# Nanobody replacements at the surface of Clostridium YjcQ

The nanobody covered a patch of the Clostridium YjcQ protein where two parts of the chain met: a glycine-containing helix end, and a loop running into another helix. The patch offered exposed backbone, a tyrosine ring, some aliphatic surface and arginine side chains.

Target sequence: MNKNFKEIMIKVLKDIGEGKEPKYNRYSVSEGYFSSILDYIRNKDFARGMSVIRSSKTSSERVSGYMNPYLTRSGVTYLNKNI

Starting nanobody: QVQLVESGGGLVQAGGSLRLSCAASGRTSEIKVMGWFRQAPGKEREIVGAIRLSTGSTYYADSVRGRVTISRDYAQNTVYLQMNSLKPEDTAVYYCAAMPKNMALSEAEEDDFDYWGQGTQVTVSS

Computed backbone of the complex, before any changes:
């Protein structure tokens, strides 16, 4: 994971922990790049409650929105190590 | 910062019901999760349940599941613990607690809660 991706992911996790809705334009990234950050968060189980779309053509899942996200214990632990 | 005040404790007979209240004041906008804990004589303090204030979602410990309900007063920064079918083993000091972290309720532990009330005694006679 490159440094820029990690920095933005940490900001997203902080916002989730504070009850703030993460939106791509808050982080100055494209929707596609933001979706890849949310996919990484979901795959690492750092947070839950995100909406996911499965593509029928590739069987890939992509985070498409939010359903009141919240941090897991893993997400809290990751933030504590990286703040 | 945040002050929590429990009320509603007292003496009740086994099989009875009791409703505890927790009023939050101060910088309450920071609170994301509120929980109820209890400590029986000679035992460690244990979670009873928790509620996420943004959604009203709840979690209950297995020892009380089906007998308690946590709810909130949307307008007044107050959380309730409704306890039914009370047993002598429910005798404890009950604590209200609050957490500024928006995390999974089933994974919340005592150390995650930054703010605590002073507790209210519940005594269930046989």
């Amino acid at each position: 994971m490159n440094k820029n991706f990690k920095e933005i992911m940490i900001k997203v996790l902080k916002d989730i922990g504070e009850g703030k809705e993460p939106k791509y334009n808050r982080y100055s990234v494209s929707e596609g790049y933001f979706s890849s950050i949310l996919d990484y968060i979901r795959n690492k189980d750092f947070a839950r409650g995100m909406s996911v779309i499965r593509s029928s053509k590739t069987s890939s899942e992509r985070v498409s929105g939010y359903m009141n996200p919240y941090l897991t214990r893993s997400g809290v632990t990751y933030l504590n190590k990286n703040i | 910062q945040v002050q929590l005040v429990e009320s509603g404790g007292g003496l009740v007979q086994a099989g009875g019901s009791l409703r505890l209240s927790c009023a939050a004041s101060g910088r309450t906008s920071e609170i994301k999760v509120m929980g109820w804990f209890r400590q029986a004589p000679g035992k460690e303090r244990e979670i009873v349940g928790a509620i996420r204030l943004s959604t009203g979602s709840t979690y209950y410990a297995d020892s009380v599941r089906g007998r308690v309900t946590i709810s909130r007063d949307y307008a007044q920064n107050t959380v309730y613990l409704q306890m039914n079918s009370l047993k002598p083993e429910d005798t404890a000091v009950y604590y209200c607690a609050a957490m500024p972290k928006n995390m999974a309720l089933s994974e919340a532990e005592e150390d995650d809660f930054d703010y605590w009330g002073q507790g209210t005694q519940v005594t269930v006679s046989s």

Residues are numbered sequentially along each chain, without an antibody numbering scheme. All structures and binding outcomes here were computed, and none rests on an experiment.

At the start, the binder's CDR3 lay along the target's Ile16, Gly17 and Pro69 to Arg73, also reaching Arg48 and Val76. CDR1 met target Glu18, and CDR2 met target Asn68 and Tyr70. Each design made replacements in the incumbent, the best nanobody so far, and was compared with it.

## Aspartate in place of Ser106

The predicted binding call for this CDR3 replacement was a gain, and Asp106 was carried forward. Neither side chain made steady contact with the target, although binder Met103 now rested against target Arg73. An extra negative charge might suit this arginine-bearing patch, but no direct contact explained the gain.

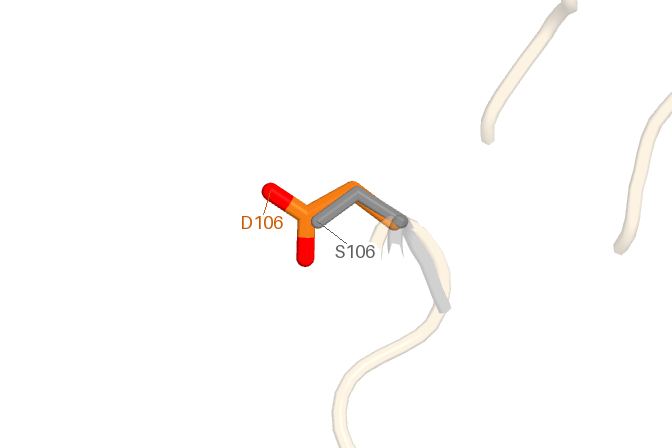
Aspartate in place of Ser106, with no target residue near enough to draw; close-ups show old side chains in gray, new ones in orange and target residues in blue. In every panel, a dashed line is a polar contact in that particular model; only those that persist from model to model count as bonds in the text.

## Asparagine in place of Lys32, lysine in place of Pro100

This variant's affinity was estimated to be higher than the incumbent's, and both replacements were kept. In CDR1, Lys32 had leaned on target Glu18, whereas Asn32 hydrogen-bonded to its backbone. In CDR3, Lys100 only grazed target Gly17, as proline had, and binder Glu107 lost its salt bridge to target Arg48. The short amide's new bond was a plausible source of the gain, though the replacements were not separated.

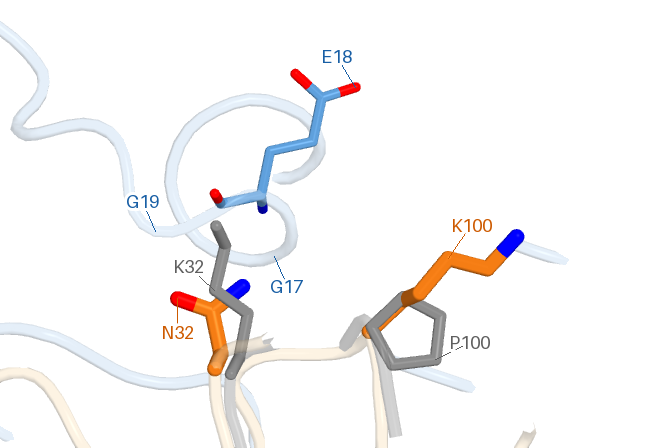
Asparagine in place of Lys32 and lysine in place of Pro100, with target Gly17, Glu18 and Gly19.

## Methionine in place of Asn102

This CDR3 replacement was predicted to destabilize the complex. Asn102 had hydrogen-bonded through its side chain to the backbone of target Ile16 and Pro69. Methionine kept the main-chain bonds to target Gly17 and Leu71 and still lay against Gly17, Gly19 and Tyr70, but had no amide to offer. Filling the space was apparently no substitute for satisfying the target's backbone.

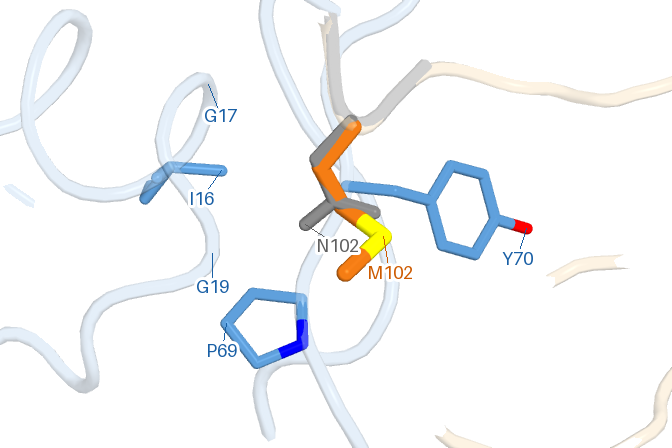
Methionine in place of Asn102, with target Ile16, Gly17, Gly19, Pro69 and Tyr70.

## Phenylalanine in place of Arg52, serine in place of Asn102, glutamine in place of Glu109

The expected effect on affinity was strongly detrimental. Ser102 kept the bond to target Pro69 but lost the one to Ile16, along with its packing against Gly17 and Gly19. Phe52 in CDR2 lay on target Tyr70 as arginine had. Binder Glu109, originally salt-bridged to target Arg73, by now only brushed it, and so did glutamine. Serine's shorter reach was a likely contributor, but its share was not isolated.

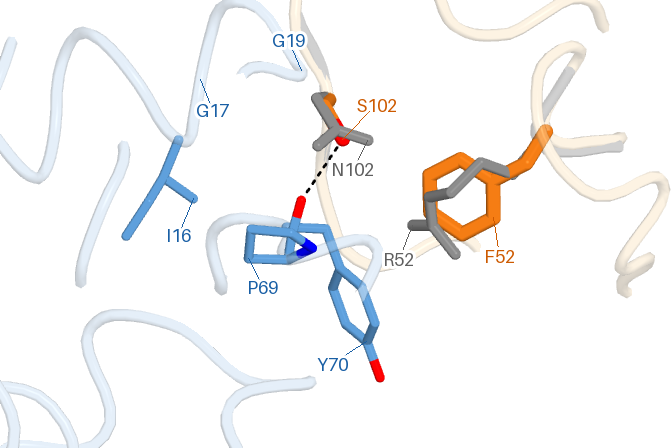
Serine in place of Asn102 and phenylalanine in place of Arg52, with target Ile16, Gly17, Gly19, Pro69 and Tyr70.

## Phenylalanine in place of Asn32 and of Ala108, leucine in place of Asp112

This variant lost much of its predicted affinity, and could not be placed reliably on the target. In the incumbent, Asn32 bonded to the backbone of target Glu18, while in CDR3 Asp112 formed a salt bridge with target Arg73 and Ala108 skimmed it. Hydrophobic side chains could reproduce neither polar interaction, which may explain the loss.

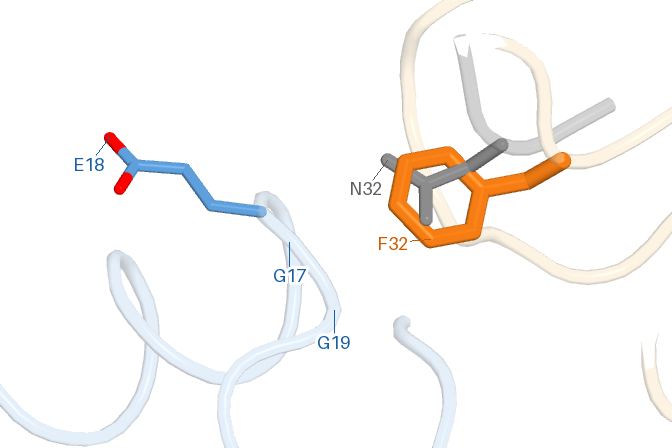
Phenylalanine in place of Asn32, with target Gly17, Glu18 and Gly19.

## Valine in place of Ala104, tryptophan in place of Glu107

Modelled binding was greatly diminished by this CDR3 pair, and no trustworthy arrangement of the complex emerged. Ala104 had sat against target Tyr70, with a main-chain bond to Leu71, and Glu107 had hydrogen-bonded with the backbone of target Arg73. Added bulk may have disturbed this close approach, and tryptophan also removed a carboxylate.

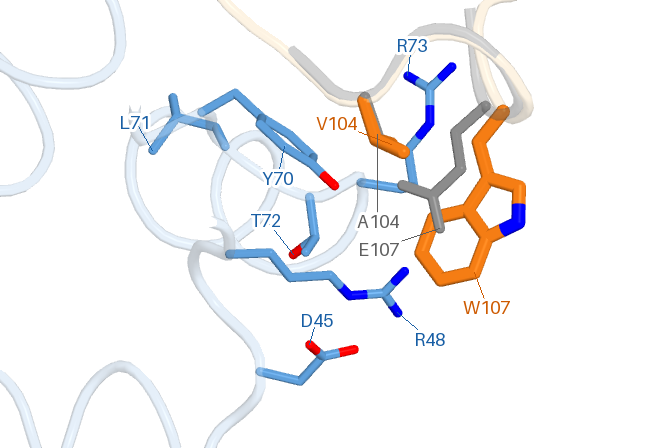
Valine in place of Ala104 and tryptophan in place of Glu107, with target Asp45, Arg48 and Tyr70 to Arg73.

## Threonine in place of Glu30, leucine in place of Met99

The computed binding call was no change, so the incumbent stayed. Neither position 30 in CDR1 nor position 99 in CDR3 engaged the target steadily, before or after.

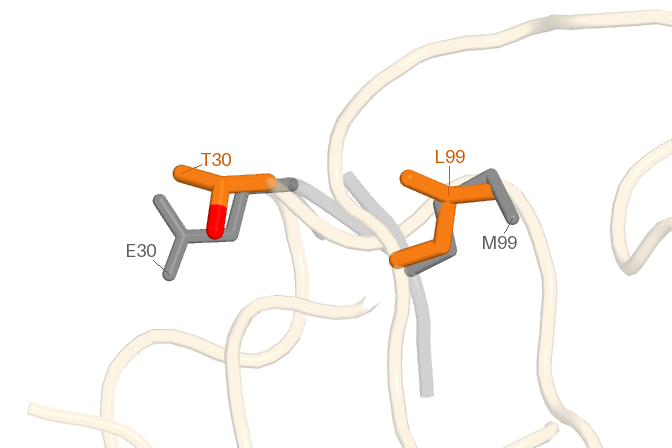
Threonine in place of Glu30 and leucine in place of Met99, with no target residue near enough to draw.

## Serine in place of Thr55, leucine in place of Glu107, arginine in place of Glu109

Affinity was estimated to be far below the incumbent's. Leu107 kept its own main-chain bond to target Arg73, but lost glutamate's packing and side-chain bond to that residue's backbone. In CDR2, Ser55 scarcely reached target Asn68, on which threonine had rested. Arg109 brought a positive charge near target Arg73. This design could not apportion the loss among these changes.

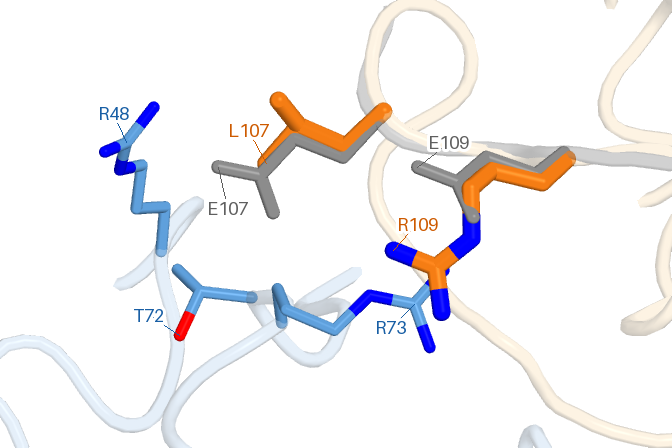
Leucine in place of Glu107 and arginine in place of Glu109, with target Arg48, Thr72 and Arg73.

## Isoleucine in place of Val33, leucine in place of Met99

These replacements left the predicted stability of the complex about the same and were not kept. Both were conservative, and neither position, 33 in CDR1 or 99 in CDR3, had a lasting target contact. Binder Lys101 newly met target Leu71, without evident benefit.

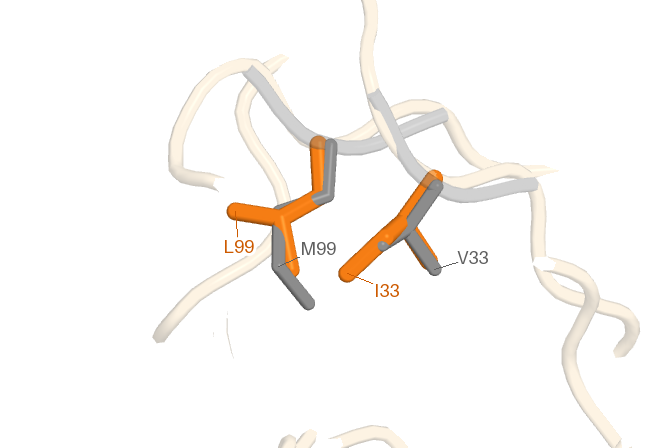
Isoleucine in place of Val33 and leucine in place of Met99, with no target residue near enough to draw.

## Threonine in place of Ala108

No appreciable effect on affinity was expected, and alanine stayed. Both side chains merely skirted target Arg73, suggesting room for a slightly larger, polar residue but little for it to grip.

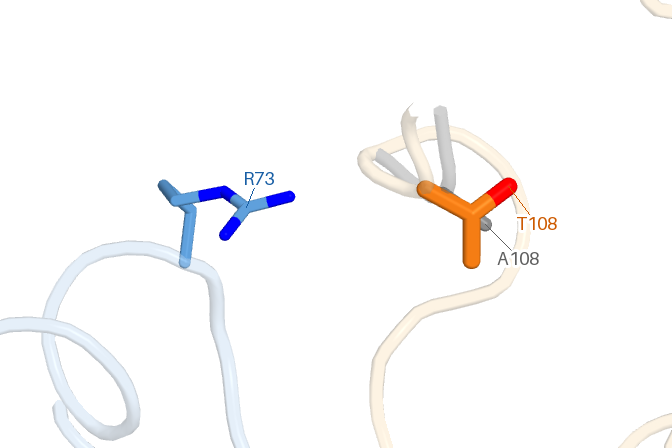
Threonine in place of Ala108, with target Arg73.

## Glutamine in place of Glu109

This variant kept roughly the incumbent's predicted affinity and was not adopted. Contact with target Arg73 was marginal with or without the charge. The earlier large loss involving Gln109 therefore probably came from Phe52, Ser102 or both.

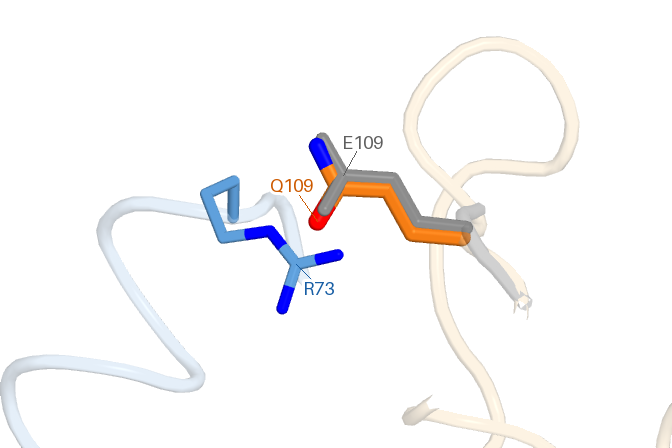
Glutamine in place of Glu109, with target Arg73.

## Arginine in place of Glu109

Modelled binding was essentially unaffected, and glutamate stayed. Arg109 put like charge near target Arg73, yet this peripheral position tolerated the reversal. That shifted suspicion for the earlier loss involving Arg109 toward Leu107 and Ser55.

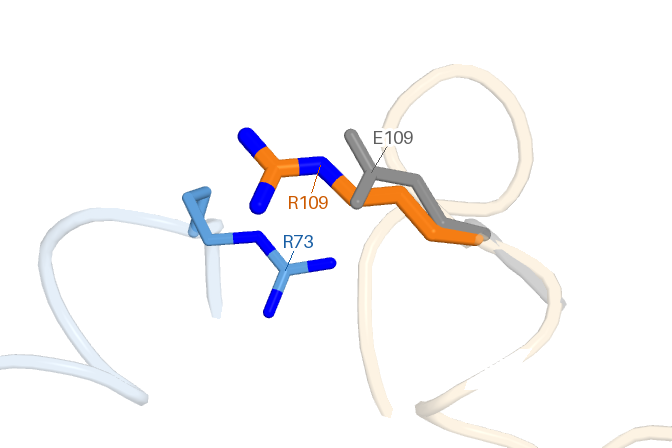
Arginine in place of Glu109, with target Arg73.

## Serine in place of Asn32, glutamine in place of Arg52, alanine in place of Glu109

The predicted binding call was a large loss. Ser32 gave up the bond to the backbone of target Glu18, and Gln52 no longer lay on target Tyr70. Ala109 remained at the fringe of target Arg73. Given the tolerance at 109, the shortened CDR1 and CDR2 side chains were the likelier causes.

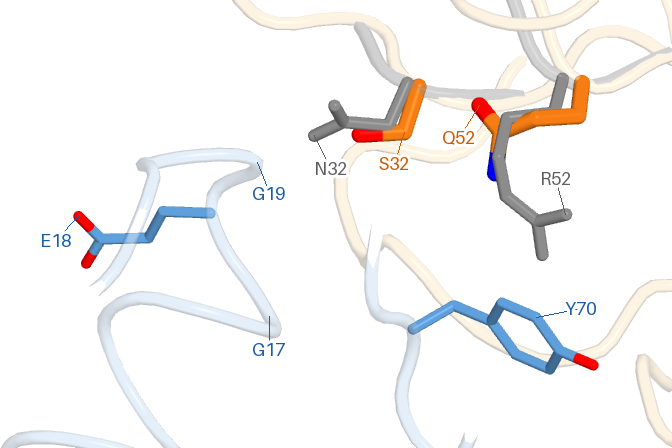
Serine in place of Asn32 and glutamine in place of Arg52, with target Gly17, Glu18, Gly19 and Tyr70.

## Threonine in place of Glu30

This variant's affinity was estimated to be close to that of the incumbent, which stayed. Neither residue settled against the target, so the charge here appeared dispensable.

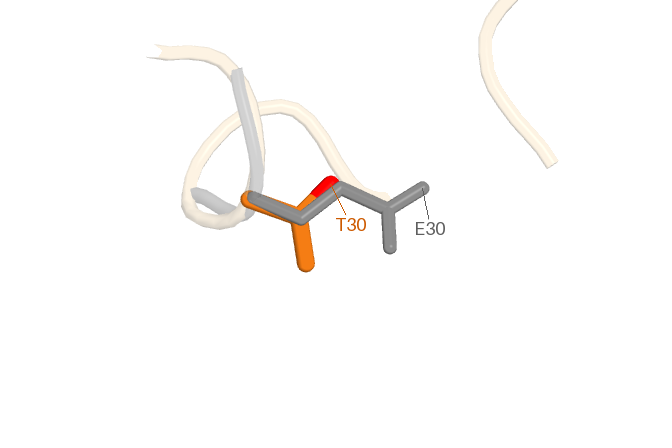
Threonine in place of Glu30, with no target residue near enough to draw.

## Leucine in place of Asn102 and of Glu109

The pair was predicted to destabilize the complex. Like methionine, Leu102 kept the main-chain bonds but lost those from the side chain to target Ile16 and Pro69. It also left target Gly19, and binder Asn32 lost its bond to target Glu18. Leu109 now rested on target Arg73, and binder Glu107 regained its salt bridge to target Arg48, but these evidently did not compensate.

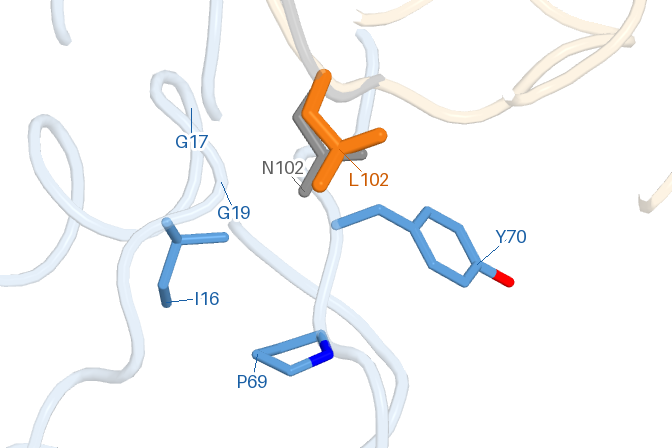
Leucine in place of Asn102, with target Ile16, Gly17, Gly19, Pro69 and Tyr70.

## Threonine in place of Glu30, isoleucine in place of Val33 and of Lys101

The expected effect on affinity was beneficial, and all three were carried forward. In CDR3, Lys101 had lain against target Val76, whereas Ile101 nestled against Gly17 and Leu71, a surface suited to a branched hydrophobic side chain. Thr30 and Ile33 made no steady target contact and had appeared in neutral designs. Ile101 was thus the probable contributor, although it was never tried alone.

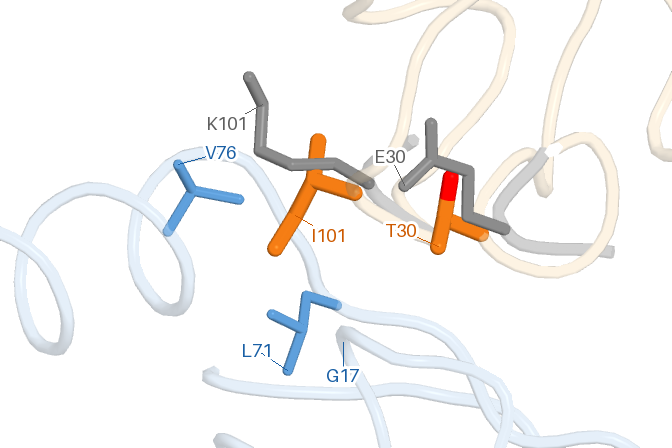
Isoleucine in place of Lys101 and threonine in place of Glu30, with target Gly17, Leu71 and Val76.

## Valine in place of Met34, leucine in place of Lys100

This variant held about the same predicted affinity and was not kept. Position 34 in CDR1 stayed clear of the target, and leucine at 100 only grazed target Gly17, as lysine had. This hinted that the earlier gain owed little to the charge of Lys100.

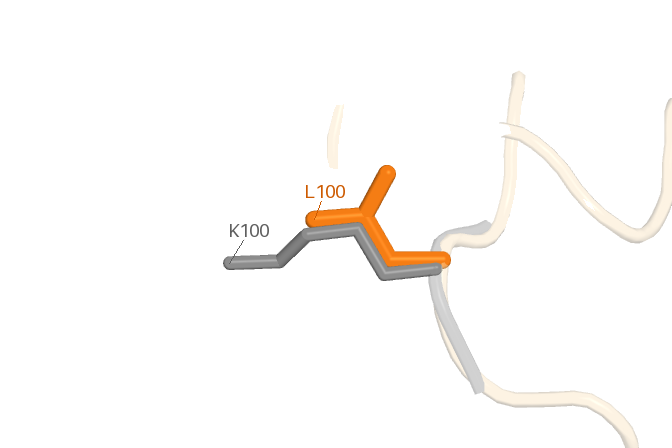
Leucine in place of Lys100, with no target residue near enough to draw.

## Tyrosine in place of Arg52, phenylalanine in place of Ala104

Modelled binding was greatly diminished by this pair. Tyr52 still lay on target Tyr70. Phe104 kept the main-chain bond to target Leu71 and spread from Tyr70 onto Arg48, Leu71 and Thr72. Binder Glu107 gained contact with target Thr72, while binder Thr55 left target Asn68. The broader contact did not explain the loss; the rings may have shifted the binder's seating.

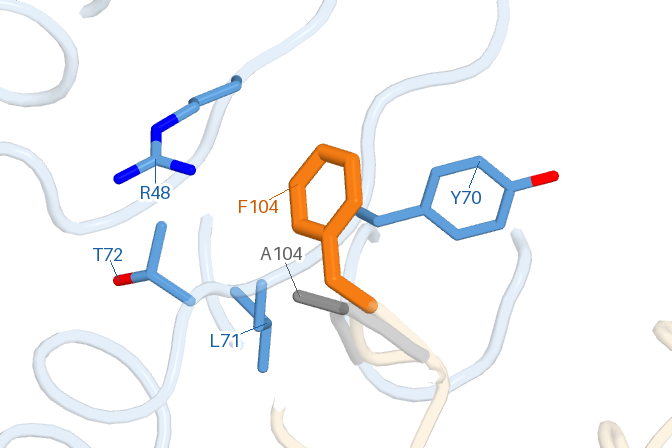
Phenylalanine in place of Ala104, with target Arg48, Tyr70, Leu71 and Thr72.

## The best design

The best design differed from the start by Thr30, Asn32, Ile33, Lys100, Ile101 and Asp106. It was predicted to bind far better than the starting nanobody, with a confidently modelled interface.

Final nanobody: QVQLVESGGGLVQAGGSLRLSCAASGRTSTINIMGWFRQAPGKEREIVGAIRLSTGSTYYADSVRGRVTISRDYAQNTVYLQMNSLKPEDTAVYYCAAMKINMALDEAEEDDFDYWGQGTQVTVSS

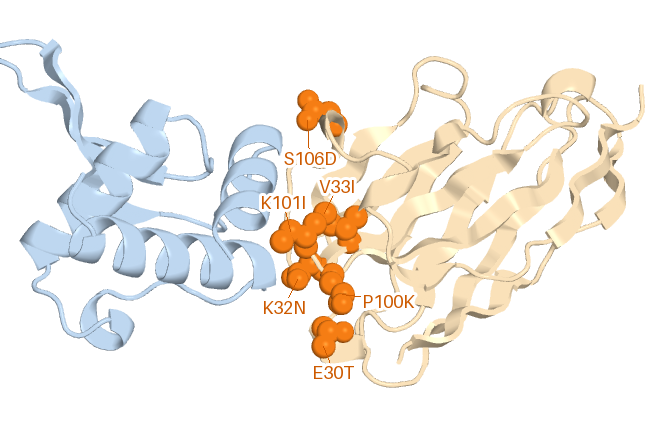
The whole final complex, with the target in pale blue, the binder in pale orange and side chains differing from the start as orange spheres.

## What this target wants from a binder

The predictions favored a CDR3 that paired with the target's exposed backbone. The clearest preference was for asparagine at binder position 102, bonding to target Ile16 and Pro69. Around it, the favored design had Ile101 against target Gly17 and Leu71, Met103 on target Val76, and a small Ala104 beside target Tyr70. Binder Glu107 and Asp112 held target Arg73, and Asp106 helped without steady contact.

Outside CDR3, the predictions favored Asn32 at the backbone of target Glu18, Arg52 on target Tyr70 and Thr55 on target Asn68. Most of these preferences were inferred from combined replacements.

Designs fared worse in the models when they lost the amide at 32 or 102, enlarged 104, replaced Arg52, or put hydrophobic residues at 107 or 112. Binder positions 30, 33, 34, 99, 100 and 109 tolerated change, as did 108 with threonine, but offered little evident gain.